Binder design against a PqqD family protein

The target is a PqqD family protein from Bdellovibrionota.

Target sequence: MKLNANIAFNKVNDDEIKVLKLDDDNNVYTLEKYVAHVFEMVSNGDEVPAIKKKISEQLKSKSEKEIDAFLSSTMDEFQKLGFFE

Starting design, a 92-residue minibinder: NPKPEAIPRETPNGDIVIDKLRKSGERVRVTLPKEDGEPLIIVGDKKYKLKESVLEVLMEIVRSILKGENKQMKERLPEIIEKVIKQAKKLN

Here is the predicted structure of the unmutated complex.
């Protein structure tokens, strides 16, 4: 997936990314922890299998089904917010 | 000499200044104050104000670029400035 041309971002720290939508009334989104990690990996061009592996390592207590649901929900939300094209 | 584009710098006071020259020859300057001060975009002889939320995030982006920490946004800075101008024109 490719970052939408109207999206700018900054990594505040390892667990926080601020996302700016430039095509609206200055919507700013703060992404935290695992959601921020997913955003960063997608923005770098990582594929879902690699993202799943990385997130699974961070969420060791979660089942594969729970990890899949988290990633699916997160990617759907990114699509709804227009972060990627 | 880098040709296009948008040239950011940080002043000794910590303010951010971004200079851009459009293909038309029109000069653009964005000034982002670190503390109290009016964020301002100058396009030729016209002035536009920025929303505070845009100011804060844009300053953080530019500082990360100057530190070498945000290469994706460094490449996109000229386009980001044009979109910021477009948005500011709607507000003014």
């Amino acid at each position: 997936m490719k970052l939408n041309a109207n999206i700018a971002f900054n990594k505040v720290n390892d667990d926080e990314i601020k996302v700016l939508k430039l095509d609206d009334d200055n919507n700013v989104y703060t992404l935290e922890k695992y959601v921020a990690h997913v955003f960063e990996m997608v923005s770098n061009g990582d594929e879902v299998p690699a993202i799943k592996k990385k997130i699974s390592e961070q969420l060791k207590s979660k089942s594969e089904k729970e990890i899949d649901a988290f990633l699916s929900s997160t990617m759907d939300e990114f699509q709804k917010l227009g972060f990627f094209e | 000499n880098p040709k296009p584009e948008a040239i950011p710098r940080e002043t000794p006071n910590g303010d951010i200044v971004i200079d851009k020259l459009r293909k038309s020859g029109e000069r653009v300057r964005v000034t982002l104050p670190k503390e109290d001060g009016e964020p301002l975009i100058i396009v030729g002889d016209k002035k536009y104000k920025l929303k505070e939320s845009v100011l804060e995030v844009l300053m953080e982006i530019v500082r990360s670029i100057l530190k070498g920490e945000n290469k994706q946004m460094k490449e996109r800075l000229p386009e980001i400035i044009e979109k910021v101008i477009k948005q500011a024109k709607k507000l003014n």

All structures here are computed rather than measured, and every binding outcome is a prediction drawn from a modelled interface.

Trial 1. What does R76L, in the binder's second helix, do to the starting design? Prediction: It comes out far behind. R76 lies against target A5 and hydrogen-bonds to the backbone of A5 and I7, whereas leucine finds no lasting contact. Binder K83 also loses its hydrogen bond to target N6. Arginine's long reach and hydrogen-bond donors probably suit this exposed backbone, and leucine offers neither.

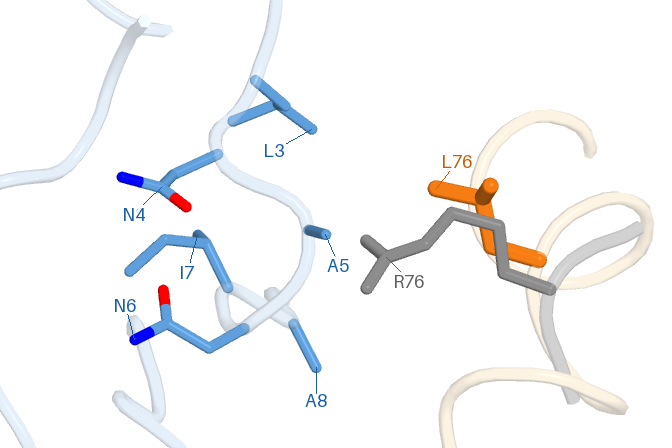
R76L beside target residues L3 to A8, with the old side chain in gray, the new one in orange and the target's residues in blue. The close-ups each come from a single predicted structure, whose polar contacts are dashed; the text counts only contacts that most of the models share.

Trial 2. How does I61Q, in the binder's first helix, compare with the starting design? Prediction: It is expected to diminish binding sharply. I61 rests against A8 and F9 on a target strand. With glutamine, the model cannot place the binder reliably, so the new contacts are unknown. A flexible, polar side chain is plausibly a poor substitute for isoleucine on this nonpolar patch.

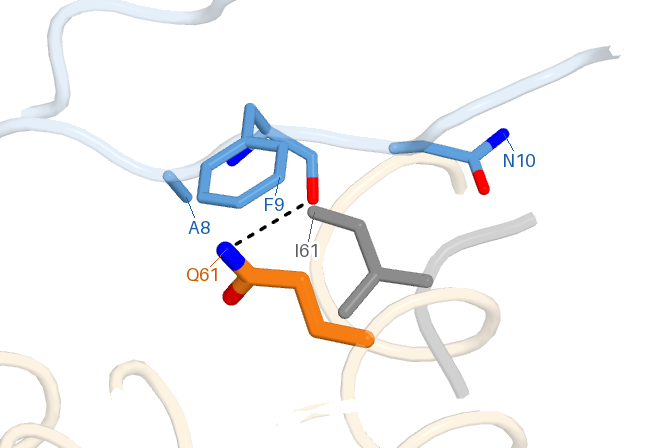
I61Q with target A8, F9 and N10.

Trial 3. What follows from K51Q, in a binder loop? Prediction: The design stays about level with the start. K51 hydrogen-bonds to the backbone of target D25, and glutamine bonds to neighbouring N26 instead. Binder Q72, R76 and K83 give up contacts with target S43, A5 and N6, respectively, at little apparent cost. A neutral polar group seems adequate here, but the mutation is not kept.

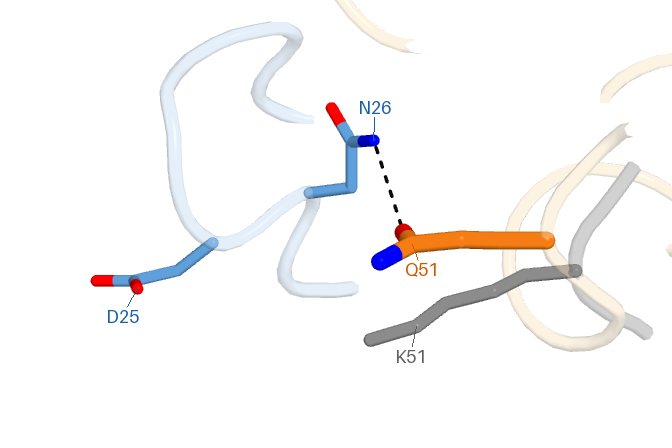
K51Q with target D25 and N26.

Trial 4. How does the design fare with E60F, in the binder's first helix? Prediction: It falls behind the start. E60 forms a salt bridge with target K18. Phenylalanine instead lies against target N10 and V12, and its backbone hydrogen-bonds to N10. Binder N70 and Q87 gain contacts, but Q72 loses hydrogen bonds to the side chains of target S43 and N44, and K83 leaves target A5. The bulky ring may shift the binder at a cost that its new contacts do not repay.

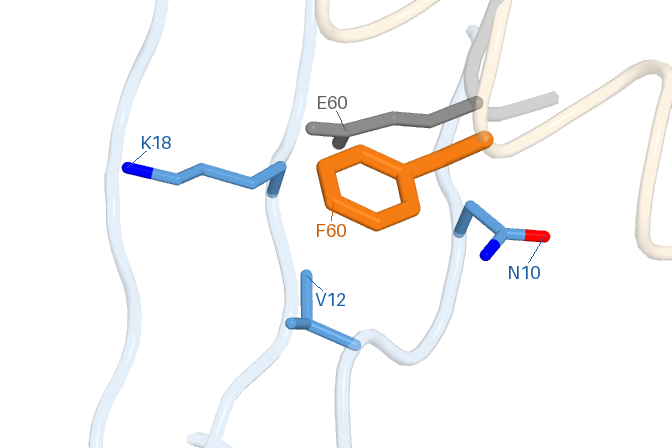
E60F with target N10, V12 and K18.

Trial 5. What happens with R76Y, in the binder's second helix? Prediction: Modelled binding drops far below that of the start. Tyrosine holds no consistent contact where arginine bonded to the backbone of target A5 and I7, and binder Q72 loses its hydrogen bond to target N44. Taken with R76L, this suggests that neither bulk nor a hydroxyl can replace arginine's flexible reach and charged tip.

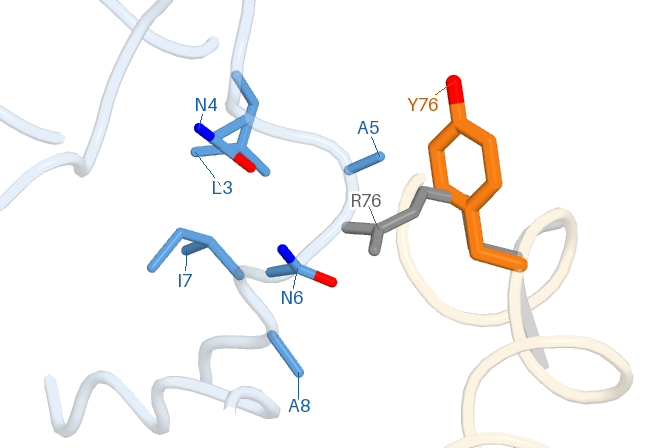
R76Y with target residues L3 to A8.

Trial 6. What is the effect of L91T, near the end of the binder's second helix? Prediction: Expected binding is essentially unchanged. L91 only grazes target N26, and the smaller, more polar threonine makes no regular contact. This position appears to contribute little to the interface, and the starting design remains the best design so far.

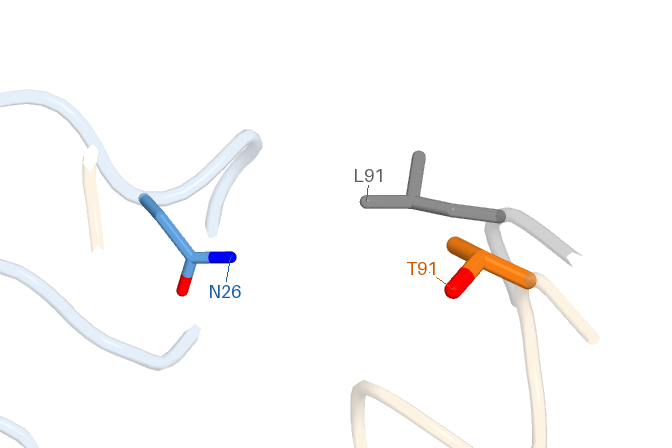
L91T with target N26.

Trial 7. Where does S53D, in the binder's first helix, leave the design? Prediction: It comes out ahead of the start. Serine only brushes target N26 and V28, while aspartate sits against V28. Binder R76 adds a hydrogen bond to the backbone of target N4, and binder V57 moves its contact from target L20 to K18, although the salt bridge between binder E60 and K18 disappears. The larger side chain may seat the helix better on the target strand. S53D is carried forward.

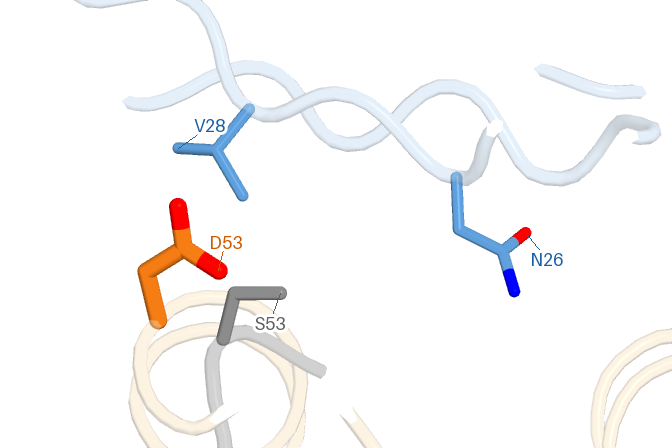
S53D with target N26 and V28.

Trial 8. What does adding V54E, in the binder's first helix, do to the S53D design? Prediction: It is expected to diminish binding. Valine touches target L20 and N26, and glutamate keeps both contacts while adding a hydrogen bond to N26. However, binder D53 loses its contact with target V28. A longer, charged side chain probably fits poorly beside nonpolar L20, even with the extra bond.

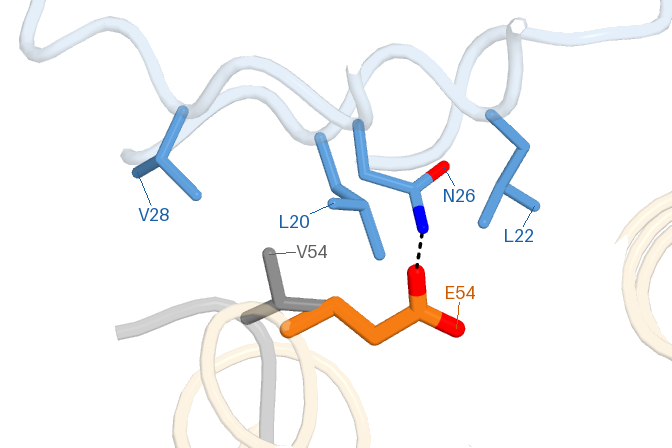
V54E with target L20, L22, N26 and V28.

Trial 9. How does M73F, in the binder's second helix, compare with the best design so far? Prediction: It trails by a wide margin. Phenylalanine retains methionine's contacts with target A8 and F9 and also reaches L3, while binder V57 and I80 pick up target L20 and L22. Yet binder I61 and S64 lose their hold on target N10, and binder N70 loses its hydrogen bond to the F9 backbone. The rigid ring may push the binder off this strand, where flexible methionine can adapt.

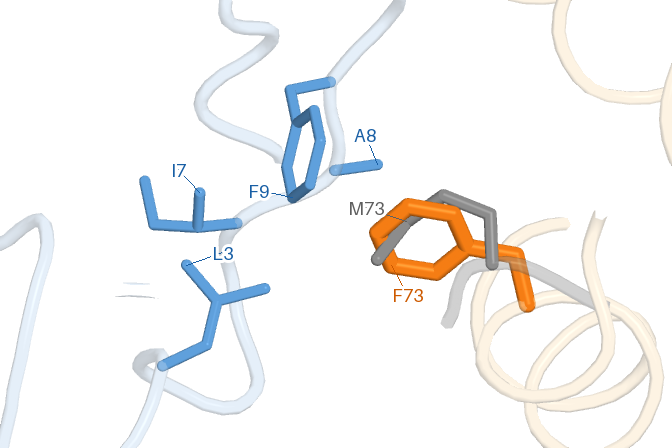
M73F with target L3, I7, A8 and F9.

Trial 10. What comes of K34E, a charge reversal in a binder loop? Prediction: It is expected to boost binding over S53D alone. Neither lysine nor glutamate has a persistent contact with the target, and the contact gained is elsewhere, a hydrogen bond from binder K51 to target N27. The effect may be indirect, but the contacts do not establish a cause. The best design so far now carries K34E/S53D.

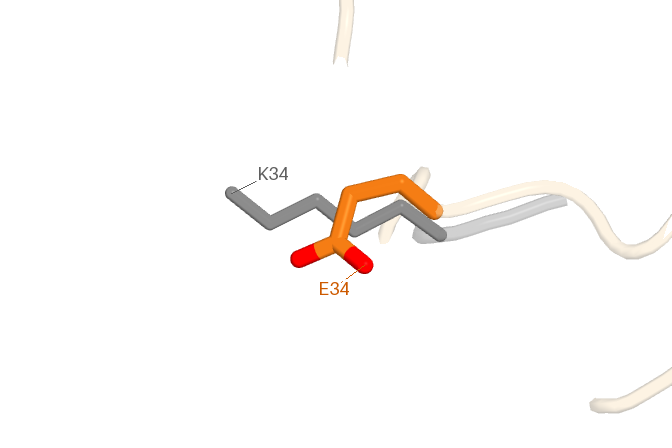
K34E, with no target residue close enough to be drawn.

Trial 11. How does the K34E/S53D design respond to K83H, in the binder's second helix? Prediction: The variant comes out far behind. Histidine touches target A5, N6 and L22, just as lysine does. Binder V57, E60 and Q87 gain contacts, including the E60 salt bridge with target K18, but binder K51 loses its hydrogen bonds to target D25, N26 and N27. Lysine's length and positive charge may suit the nearby acidic loop, D23 to D25, better than a short, mostly neutral ring does.

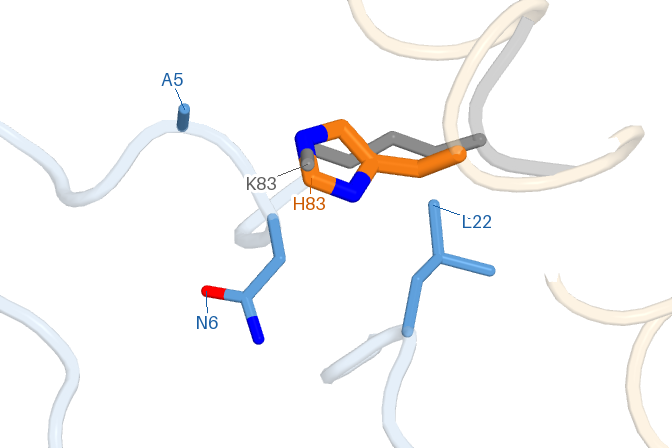
K83H with target A5, N6 and L22.

Trial 12. What does D53I, in the binder's first helix, do? Prediction: It roughly ties with the best design so far. Isoleucine meets target V28 as aspartate does. Binder E60 regains its salt bridge with target K18, while binder K51 loses hydrogen bonds to target N26 and N27, and binder R76 loses its bond to target N4. Reaching V28 seems to matter more here than carrying a negative charge. D53 stays.

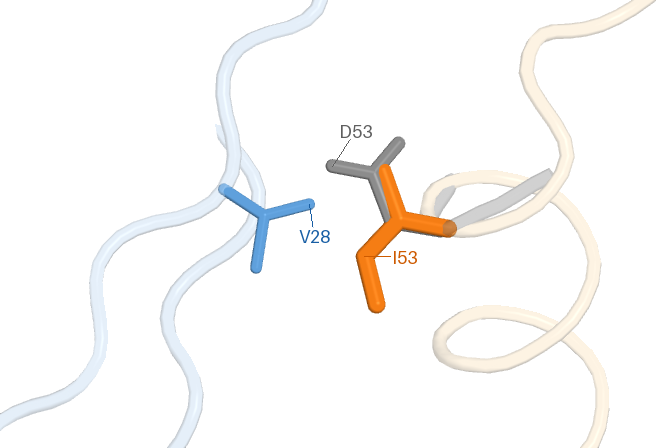
D53I with target V28.

Trial 13. What is the outcome of E60M, in the binder's first helix? Prediction: Modelled binding hardly moves. In the best design so far, E60 has no salt bridge and only skims target N10, as does methionine. Binder R76 loses its hydrogen bond to the backbone of target N4. The charge at position 60 appears dispensable in this setting, and flexible methionine may be easier to accommodate than the ring tried earlier on the starting design. E60 is retained.

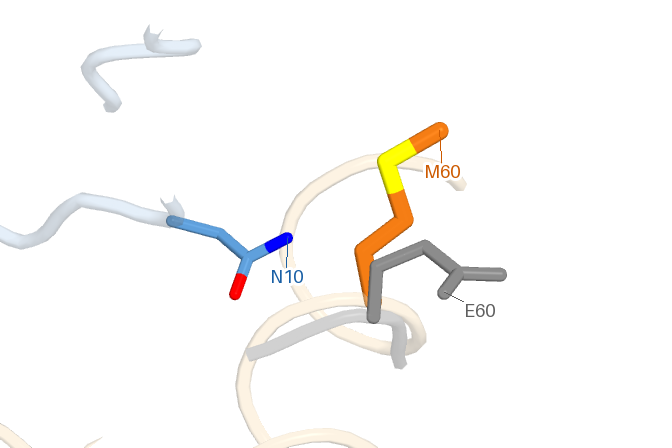
E60M with target N10.

Trial 14. What happens when D53S returns serine to the binder's first helix, with K34E still present? Prediction: The design loses a great deal of ground. Aspartate's contact with target V28 gives way to a faint touch on N26 and V28. Binder E60 and K83 regain bonds to target K18 and N6, but binder V54 leaves target N26, and binder K51 loses hydrogen bonds to N26 and N27. Those K51 bonds also vanish harmlessly with D53I, so the likelier explanation is that serine is too small to rest against V28.

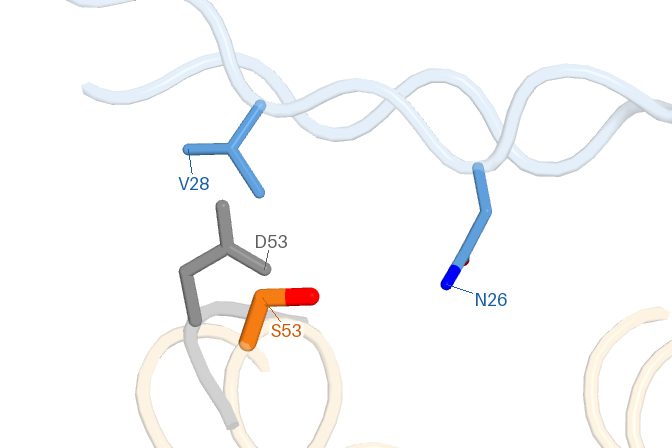
D53S with target N26 and V28.

Trial 15. How does Q87Y, in the binder's second helix, fare? Prediction: It finishes about even with the best design so far. Glutamine lies against target D23 and N26, whereas tyrosine meets L22 and D23 and hydrogen-bonds to N27. Binder V54 shifts from target N26 to N27, and binder I61 and E79 gain contacts with target L20 and A5. Meanwhile, binder K51 loses its bonds to the backbone of target D25 and N26. The gains and losses seem to cancel, and Q87 stays.

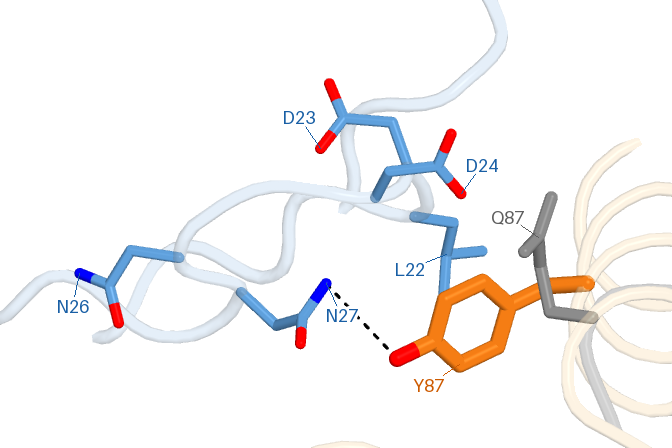
Q87Y with target L22, D23, D24, N26 and N27.

Trial 16. What does Q72E, in the binder's second helix, change? Prediction: It is expected to diminish binding. Q72 nestles against target F9 and S43, hydrogen-bonding to the S43 backbone and to the side chains of S43 and N44. Glutamate makes only glancing contact with target L3, F9 and S43. The two side chains are similar in shape, but glutamine's amide can donate hydrogen bonds and a carboxylate cannot, which probably explains the loss.

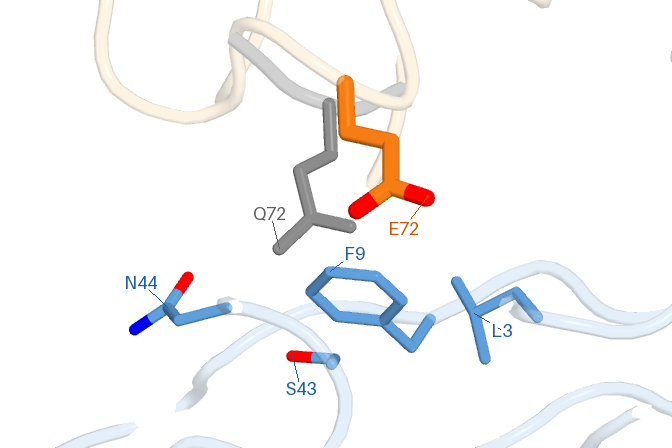
Q72E with target L3, F9, S43 and N44.

Trial 17. How does V54I, in the binder's first helix, compare with the best design so far? Prediction: It comes out behind. Isoleucine keeps valine's contacts with target L20 and N26 and extends to L22, while binder V57 and E60 regain target L20 and K18. Binder K51, however, trades its hydrogen bonds to target D25, N26 and N27 for a bond to the D24 backbone. Together with V54E, this suggests that there is little room for anything larger than valine.

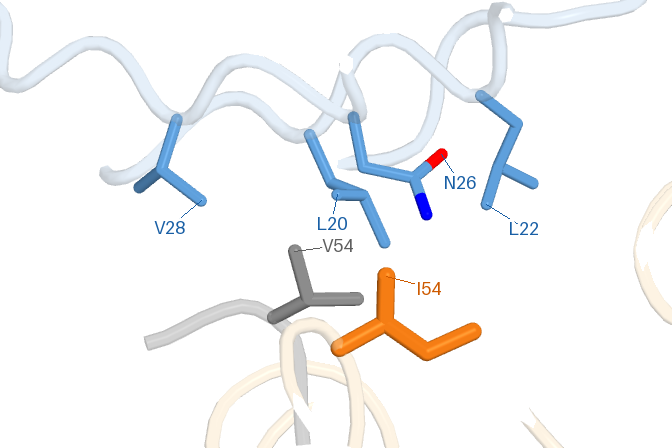
V54I with target L20, L22, N26 and V28.

The best design overall carries K34E/S53D. It comes out far ahead of the start in the prediction, and its interface is modelled with confidence.

Final design: NPKPEAIPRETPNGDIVIDKLRKSGERVRVTLPEEDGEPLIIVGDKKYKLKEDVLEVLMEIVRSILKGENKQMKERLPEIIEKVIKQAKKLN

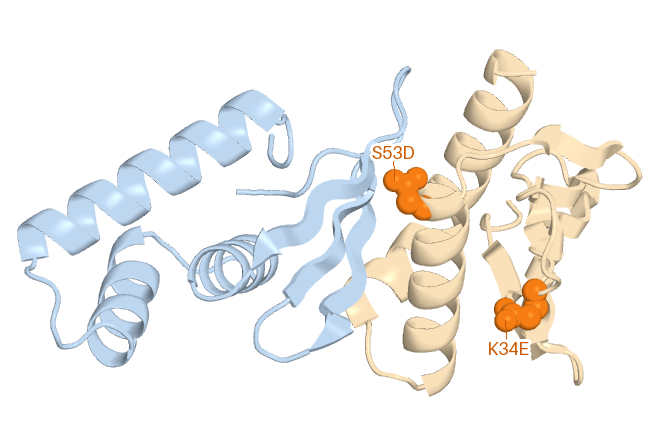
The whole final complex, with the target in pale blue, the binder in pale orange and the side chains that differ from the start as orange spheres.

What does this target want from a binder? The predictions favor nonpolar side chains that fit closely along its strands: binder I61 and flexible M73 over target A8 and F9, and small V54 beside target L20. Binder position 53 is best filled by a side chain that reaches target V28, with aspartate and isoleucine serving about equally. Binder V57, I80 and V84 add nonpolar contacts, though none was varied.

Around these contacts, the predictions favor hydrogen-bond donors, with binder R76 at the backbone of target N4, A5 and I7, and binder Q72 at target S43 and N44. They also favor lysine at binder position 83, against target A5, N6 and L22. Binder S64 and N70 bond to target N10 and F9, and binder K90 pairs with target D24, but these positions are untested. Glutamate is preferred to lysine at binder position 34, for reasons that remain unclear, while positions 51, 60, 87 and 91 each tolerate a substitution.

The changes to avoid in the binder, according to the predictions, are replacing R76, putting glutamine at 61, glutamate at 72 or serine at 53, enlarging V54, and introducing the rings tried at 60, 73 and 83. An added contact is not enough, since several mutations gain one while disturbing others and come out behind in the prediction.